The surface at issue was a patch of β-sheet on a Cupin type-2 domain-containing protein from Pseudomonadota, taking in the strand at the start of the chain and the strands beside it. The binder was a 70-residue minibinder with strands and a helix of its own. Every structure and outcome described here was computed, and no affinity was measured.

Target sequence, possibly one domain of the protein: MKTAQFEAIRLVLPANTEIPAHQVPGNITLHCLEGEVELDIAPTRIRLKADQWTYLDGGASHGVRAIVDTALLLTIFLDGRGASNSNL

Starting binder: MKIKIFMIRIFLELVFDEEDDSYWLKITVEAYGEDGKRIYYRESYIKVDKNFTLREFYRILLKILKEVLQ

In silico complex, binder last:
Amino acid sequence: MKTAQFEAIRLVLPANTEIPAHQVPGNITLHCLEGEVELDIAPTRIRLKADQWTYLDGGASHGVRAIVDTALLLTIFLDGRGASNSNL
Amino acid sequence: MKIKIFMIRIFLELVFDEEDDSYWLKITVEAYGEDGKRIYYRESYIKVDKNFTLREFYRILLKILKEVLQ
């Protein structure tokens, strides 16, 4: 079965919460809705302030650290290869 | 005691109906409290254009988030 599937997760991260670097099988967007996060996409680090977002190609390893209390929106684009449960 | 929403998951699936050549967006919304329990669940379908864009997808997503958080 091949269908276009999309998943979006809004997650509340208290200040200084850290999600260790991990990979997801799919293309994703990370959109900082409120607050500010630092993304570790080795060797690069990107800071997202409120209303900023970035796109990661499938398989890109990334870590997330909330600099202040943050609401983060993760969107995952699933192309019919089956979703991994490794999201966040 | 109030229940605070810790996480909202929105699952979107583009579905084609062969009987009338129409496209639908299946929308599943789940919200979870700090204790990890699901406190909100909704499934719905909306009819969409075959040229449905990612911009329209994102707009619908943000609208859903706003409605759940009210």

The starting design could not be placed on the target with confidence. It served as the current lead until a variant was predicted to do better.

The first variant carried L62V and L69F, both in the binder's helix, where neither leucine had an assignable contact. After these mutations, the binder was predicted to bind more loosely. Its placement remained uncertain, so the structure offered no explanation, and the pair was dropped.

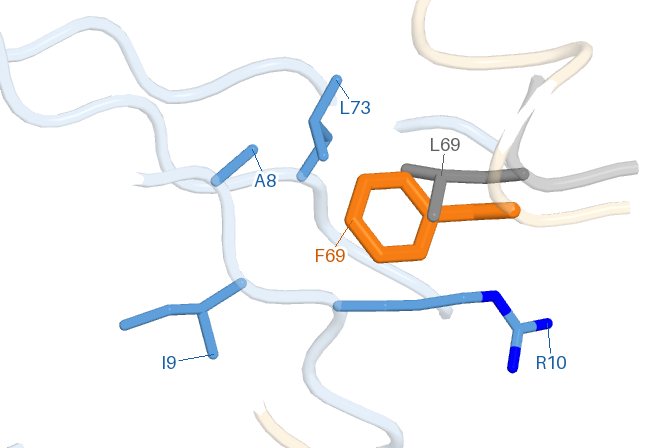
L69F near target A8, I9, R10 and L73, with the old binder laid onto the new pose; the old side chain is gray, the new one orange and the target's residues blue. Dashes in these pictures mark polar contacts in a single prediction; some don't hold up in repeat predictions, and the text doesn't count them.

The next variant combined F11Y in the binder's first strand with L61F in its helix, again at positions without known partners. The change hurt predicted binding. Adding a hydroxyl at one site and an aromatic ring at the other produced no reliable pose, and the starting design stayed.

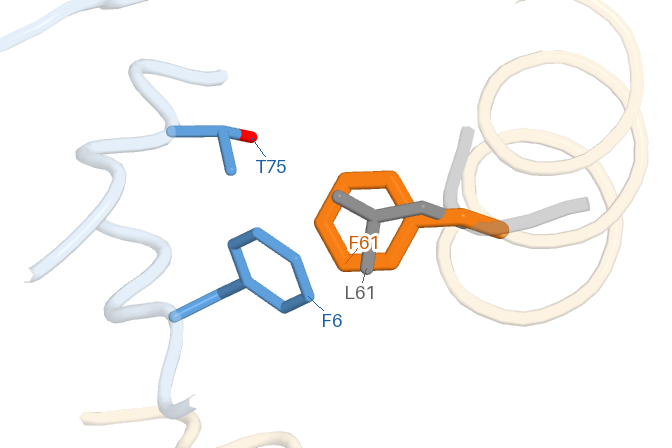
L61F near target F6 and T75, with the old binder laid onto the new pose.

I8V shortened a side chain in the first strand, and Y58M replaced a helix tyrosine with a flexible methionine. Neither original residue had a defined contact. With both, the binder was expected to bind less tightly. The complex was still too uncertain to interpret, and neither was kept.

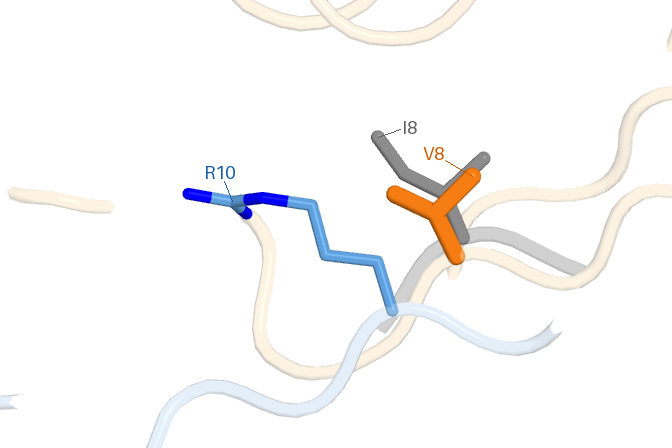
I8V, shown with target R10.

L61I altered only the branching of a helix leucine that had no established partner. Were the binder to take it on, the predicted result would be a large improvement in binding. A credible pose appeared, with I61 packed against target A8 and L73. The binder's first strand ran along the target's opening strand, while its helix lay across the sheet. Isoleucine branches closer to the backbone than leucine and may have fitted this small hydrophobic spot better, although one contact hardly explained so large an effect. This variant became the current lead.

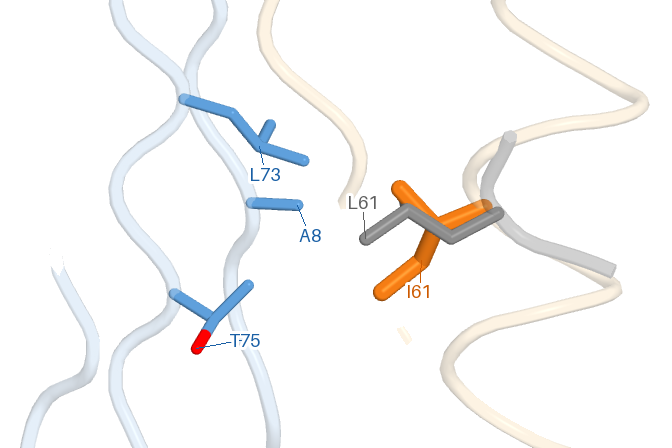
L61I, shown with target A8, L73 and T75.

F6A and L65K came next. Binder F6, in the first strand, had hydrogen-bonded backbone to backbone with target V12, and L65, in the helix, had packed against target R10 and L73. After these mutations, the binder was predicted to bind far more loosely. The pose was no longer reliable. Alanine can make the same backbone bond but favors strands less, while lysine would bring a positive charge next to R10 and the nonpolar L73. Either could have contributed, and both were discarded.

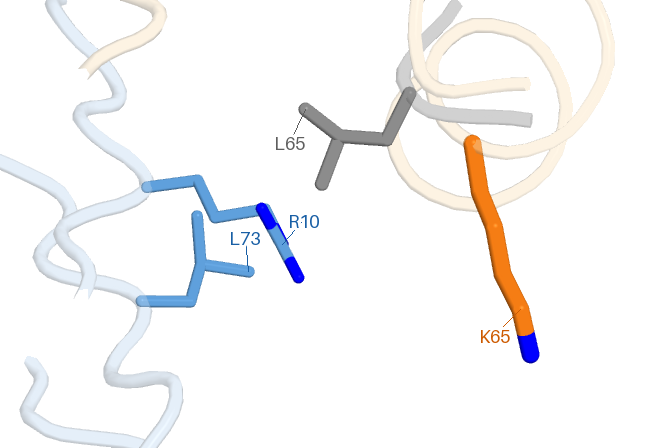
L65K near target R10 and L73, with the variant laid onto the earlier design's pose.

I5K was paired with Y58F. The binder's loop residue I5 had only grazed target V12, whereas Y58 had hydrogen-bonded to target H31 and rested against H31, L73 and T75. The change badly hurt predicted binding, and no dependable pose remained. Phenylalanine lacks the tyrosine hydroxyl, so losing the bond to H31 was a plausible cause, but the new lysine could not be cleared of a role. The current lead stood.

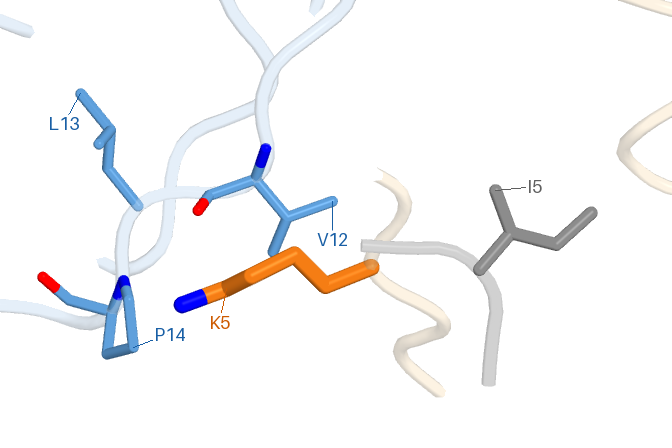
I5K near target V12, L13 and P14, with the variant laid onto the earlier design's pose.

Another variant held R9D and F52N. Binder R9, in the first strand, had formed a salt bridge with target E7 and lain against target I9; F52, in a loop, had no persistent contact. With these mutations, the binder was expected to bind much less tightly. It could no longer be placed with confidence. Aspartate would probably repel E7 and offer little packing to I9, though removing F52 might also have disturbed the binder's fold. The pair was set aside.

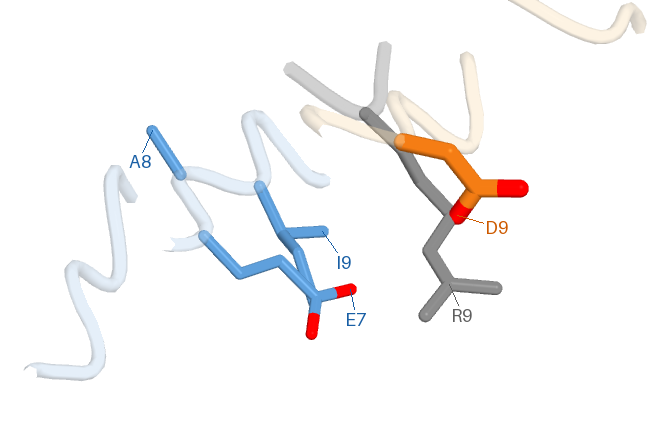
R9D near target E7, A8 and I9, with the variant laid onto the earlier design's pose.

E13H and Y58T touched both strand and helix. Binder E13 had packed against target Q5, and Y58 had its hydrogen bond to H31 and its packing on H31, L73 and T75. Taking on both would bring a large predicted loss of binding. The pose became uncertain and the variant was dropped. Threonine has a hydroxyl but is probably too short to stand in for tyrosine here; the histidine's share could not be separated.

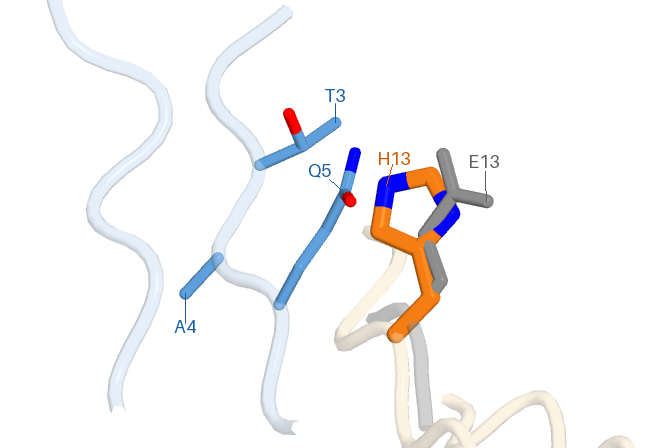
E13H, shown with target T3, A4 and Q5.

N51A trimmed a binder loop residue that made no lasting contact with the target. After this mutation, the binder was predicted to bind more loosely. A51 made no lasting contact either, so the interface did not explain the loss. The asparagine may have helped shape the loop before the helix, and it was retained.

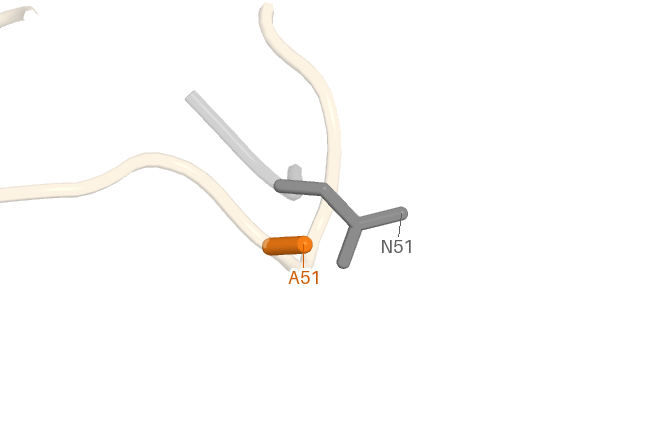
N51A, with no target residue close enough to be drawn.

R9Y was tried with Y23L. R9 had paired with target E7 and packed against I9, while Y23, in the binder's second strand, had no steady partner on the target. The change sharply hurt predicted binding, leaving no trustworthy pose. Tyrosine, like aspartate earlier, could not supply a positive charge to E7. That shared loss suggested the salt bridge mattered, though each variant had a second mutation. The current lead was unchanged.

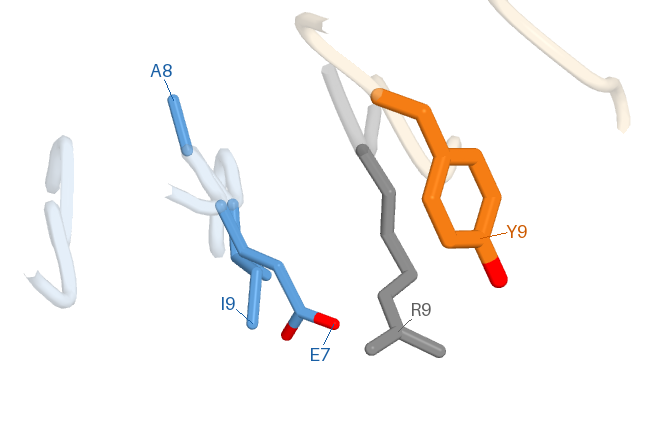
R9Y, shown with target E7, A8 and I9.

F57M and L65I both lay in the helix, where F57 had packed against target F6 and L65 against target R10 and L73. With these mutations, the binder was expected to bind more tightly. M57 and I65 kept the same partners. Both remained hydrophobic, so the gain perhaps came from a better fit of shapes, but it could not be assigned to either alone. Both were carried into the current lead.

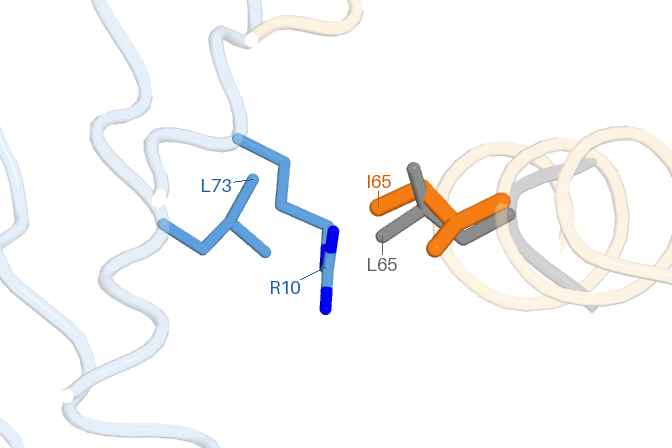
L65I, shown with target R10 and L73.

F6K and E34W followed. Binder F6 had made its backbone hydrogen bond with target V12, and the loop residue E34 had no regular contact. Were the binder to take on both, the predicted result would be an improvement in binding. K6 preserved the backbone bond and also packed against target L11, while W34 settled against target V12 and P14. Lysine's long hydrocarbon stem, absent from the alanine tried earlier, and tryptophan's broad ring probably both buried nonpolar surface, though their effects were not separated. This variant became the current lead.

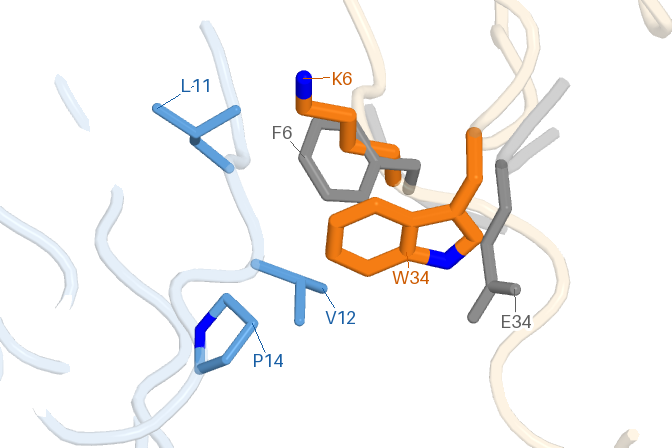
F6K and E34W, shown with target L11, V12 and P14.

L54F enlarged a helix residue that had packed against target F6 and F77. After this mutation, the binder was predicted to bind about as before. F54 kept F77 but lost target F6, and binder Y58 picked up packing on target T75, a contact the current lead lacked. The gain and loss may have canceled, and leucine stayed.

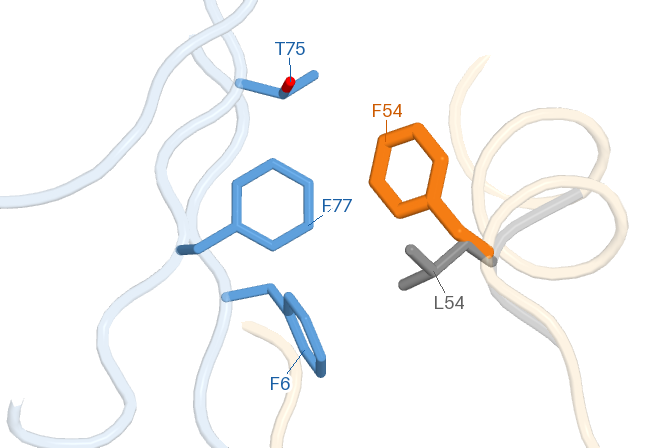
L54F, shown with target F6, T75 and F77.

L14V altered a first-strand residue whose backbone had hydrogen-bonded with target T3 and A4. The change was roughly neutral for predicted binding. V14 kept the backbone pairing with A4 and packed against it, but lost the bonding to T3. Valine suits strands, and the new packing perhaps offset that loss. It was not adopted.

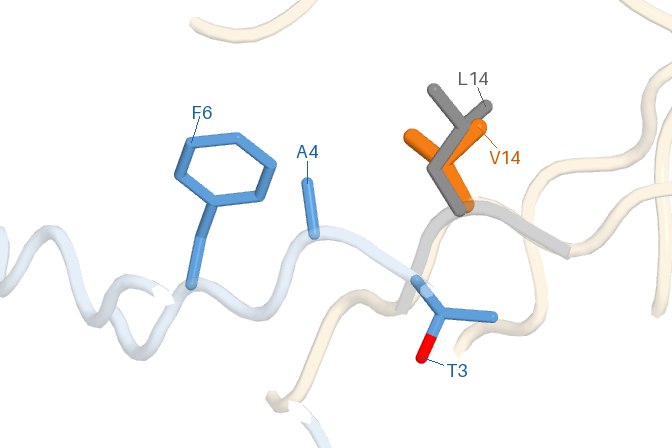
L14V, shown with target T3, A4 and F6.

E13P was then combined with L14V. In the current lead, E13 had packed against target K2 and Q5 and formed a salt bridge with K2, while L14 had bonded to T3 and A4. With both mutations, the binder was expected to bind far less tightly. The pose shifted and neither new residue held a steady contact. Binder L54 also lost target F77, although Y58 gained T75. Since L14V alone had been neutral, proline was the likely cause: it removes the charge, lacks a backbone NH and distorts strands. The variant was discarded.

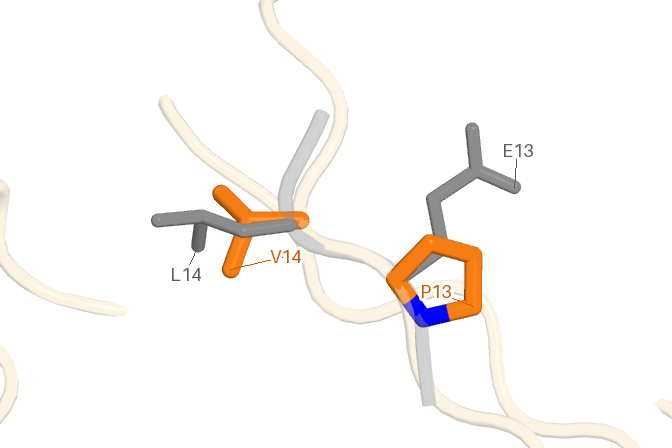
L14V and E13P, with the old binder laid onto the new pose and no target residue close enough to be drawn.

L14V and L54F were also tried together, replacing the leucine that bonded to target T3 and A4 and the one that packed against target F6 and F77. Taking on both would bring essentially no change in predicted binding. V14 retained only its backbone pairing with A4, F54 touched only F77, and binder R9 lost its packing on target I9. These contacts were apparently dispensable in this setting, but the current lead was not displaced.

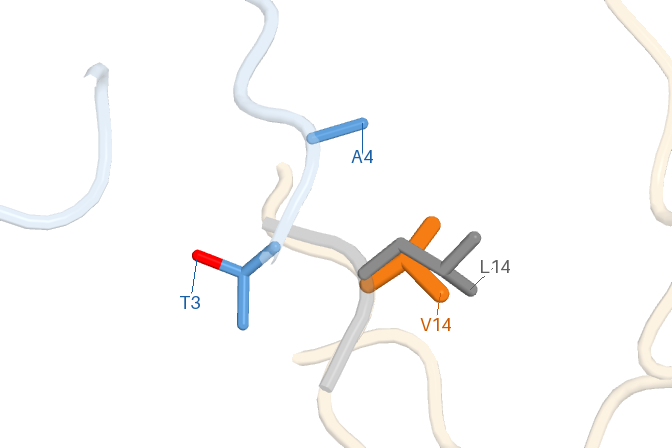
L14V, shown with target T3 and A4.

L54F was paired with Y58L in the helix. L54 had packed against target F6 and F77, and Y58 had hydrogen-bonded to H31 and packed against H31 and L73. After these mutations, the binder was predicted to bind more loosely. F54 kept F77, but L58 lost H31 and merely brushed L73. Binder R9 also lost its packing on I9, and I65 its packing on L73. Because L54F alone had been neutral, the result pointed to Y58L, whose shorter side chain has neither ring nor hydroxyl. The pair was not kept.

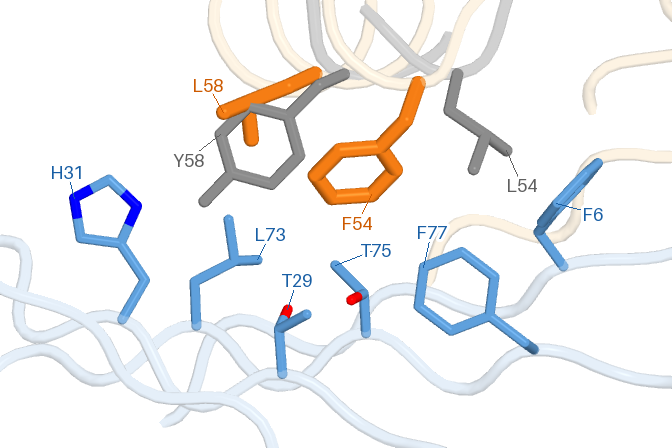
L54F and Y58L, shown with target F6, T29, H31, L73, T75 and F77.

The best design overall therefore carried L61I, F57M, L65I, F6K and E34W. It had a confidently modelled interface and was predicted to bind far better than the start.

Final binder: MKIKIKMIRIFLELVFDEEDDSYWLKITVEAYGWDGKRIYYRESYIKVDKNFTLREMYRIILKIIKEVLQ

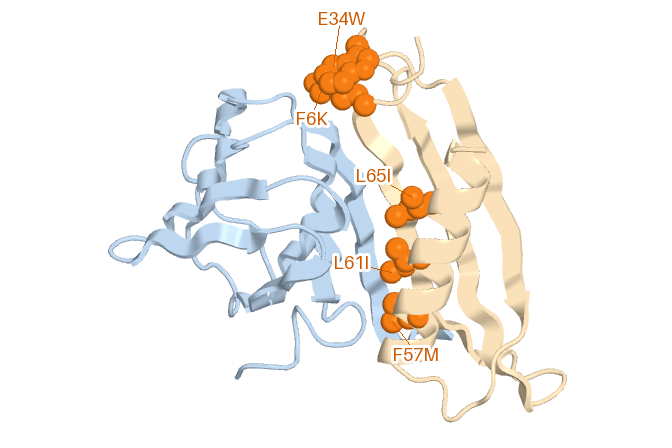
The whole final complex, with the target pale blue, the binder pale orange and the side chains that differ from the start as orange spheres.

For this target, the predictions favored a binder that extended the sheet with an unbroken strand. The backbones of binder K6, I8, I10, L12, L14 and F16 paired with target V12, R10, A8, F6, A4 and M1, respectively. Along that strand, they favored complementary charges, with R9 facing target E7 and E13 facing target K2. Hydrophobic M7 covered target I9 and L11, and the combination of a long side chain at 6 with tryptophan at 34 covered target L11, V12 and P14.

On the helix, the predictions favored hydrophobic side chains of the right shape. The clearest case was isoleucine at 61, against target A8 and L73. M57 against target F6 and I65 against target R10 and L73 were favored as a pair. Tyrosine appeared best at 58, where it could both pack and hydrogen-bond to target H31. Position 54 accepted leucine or phenylalanine, and position 14 leucine or valine.

The predictions argued against proline in the pairing strand, replacing Y58, and changing N51 to alanine, despite its lack of contacts. Less certainly, since those mutations never came alone, they also disfavored removing the positive charge at binder position 9 or adding one at 65.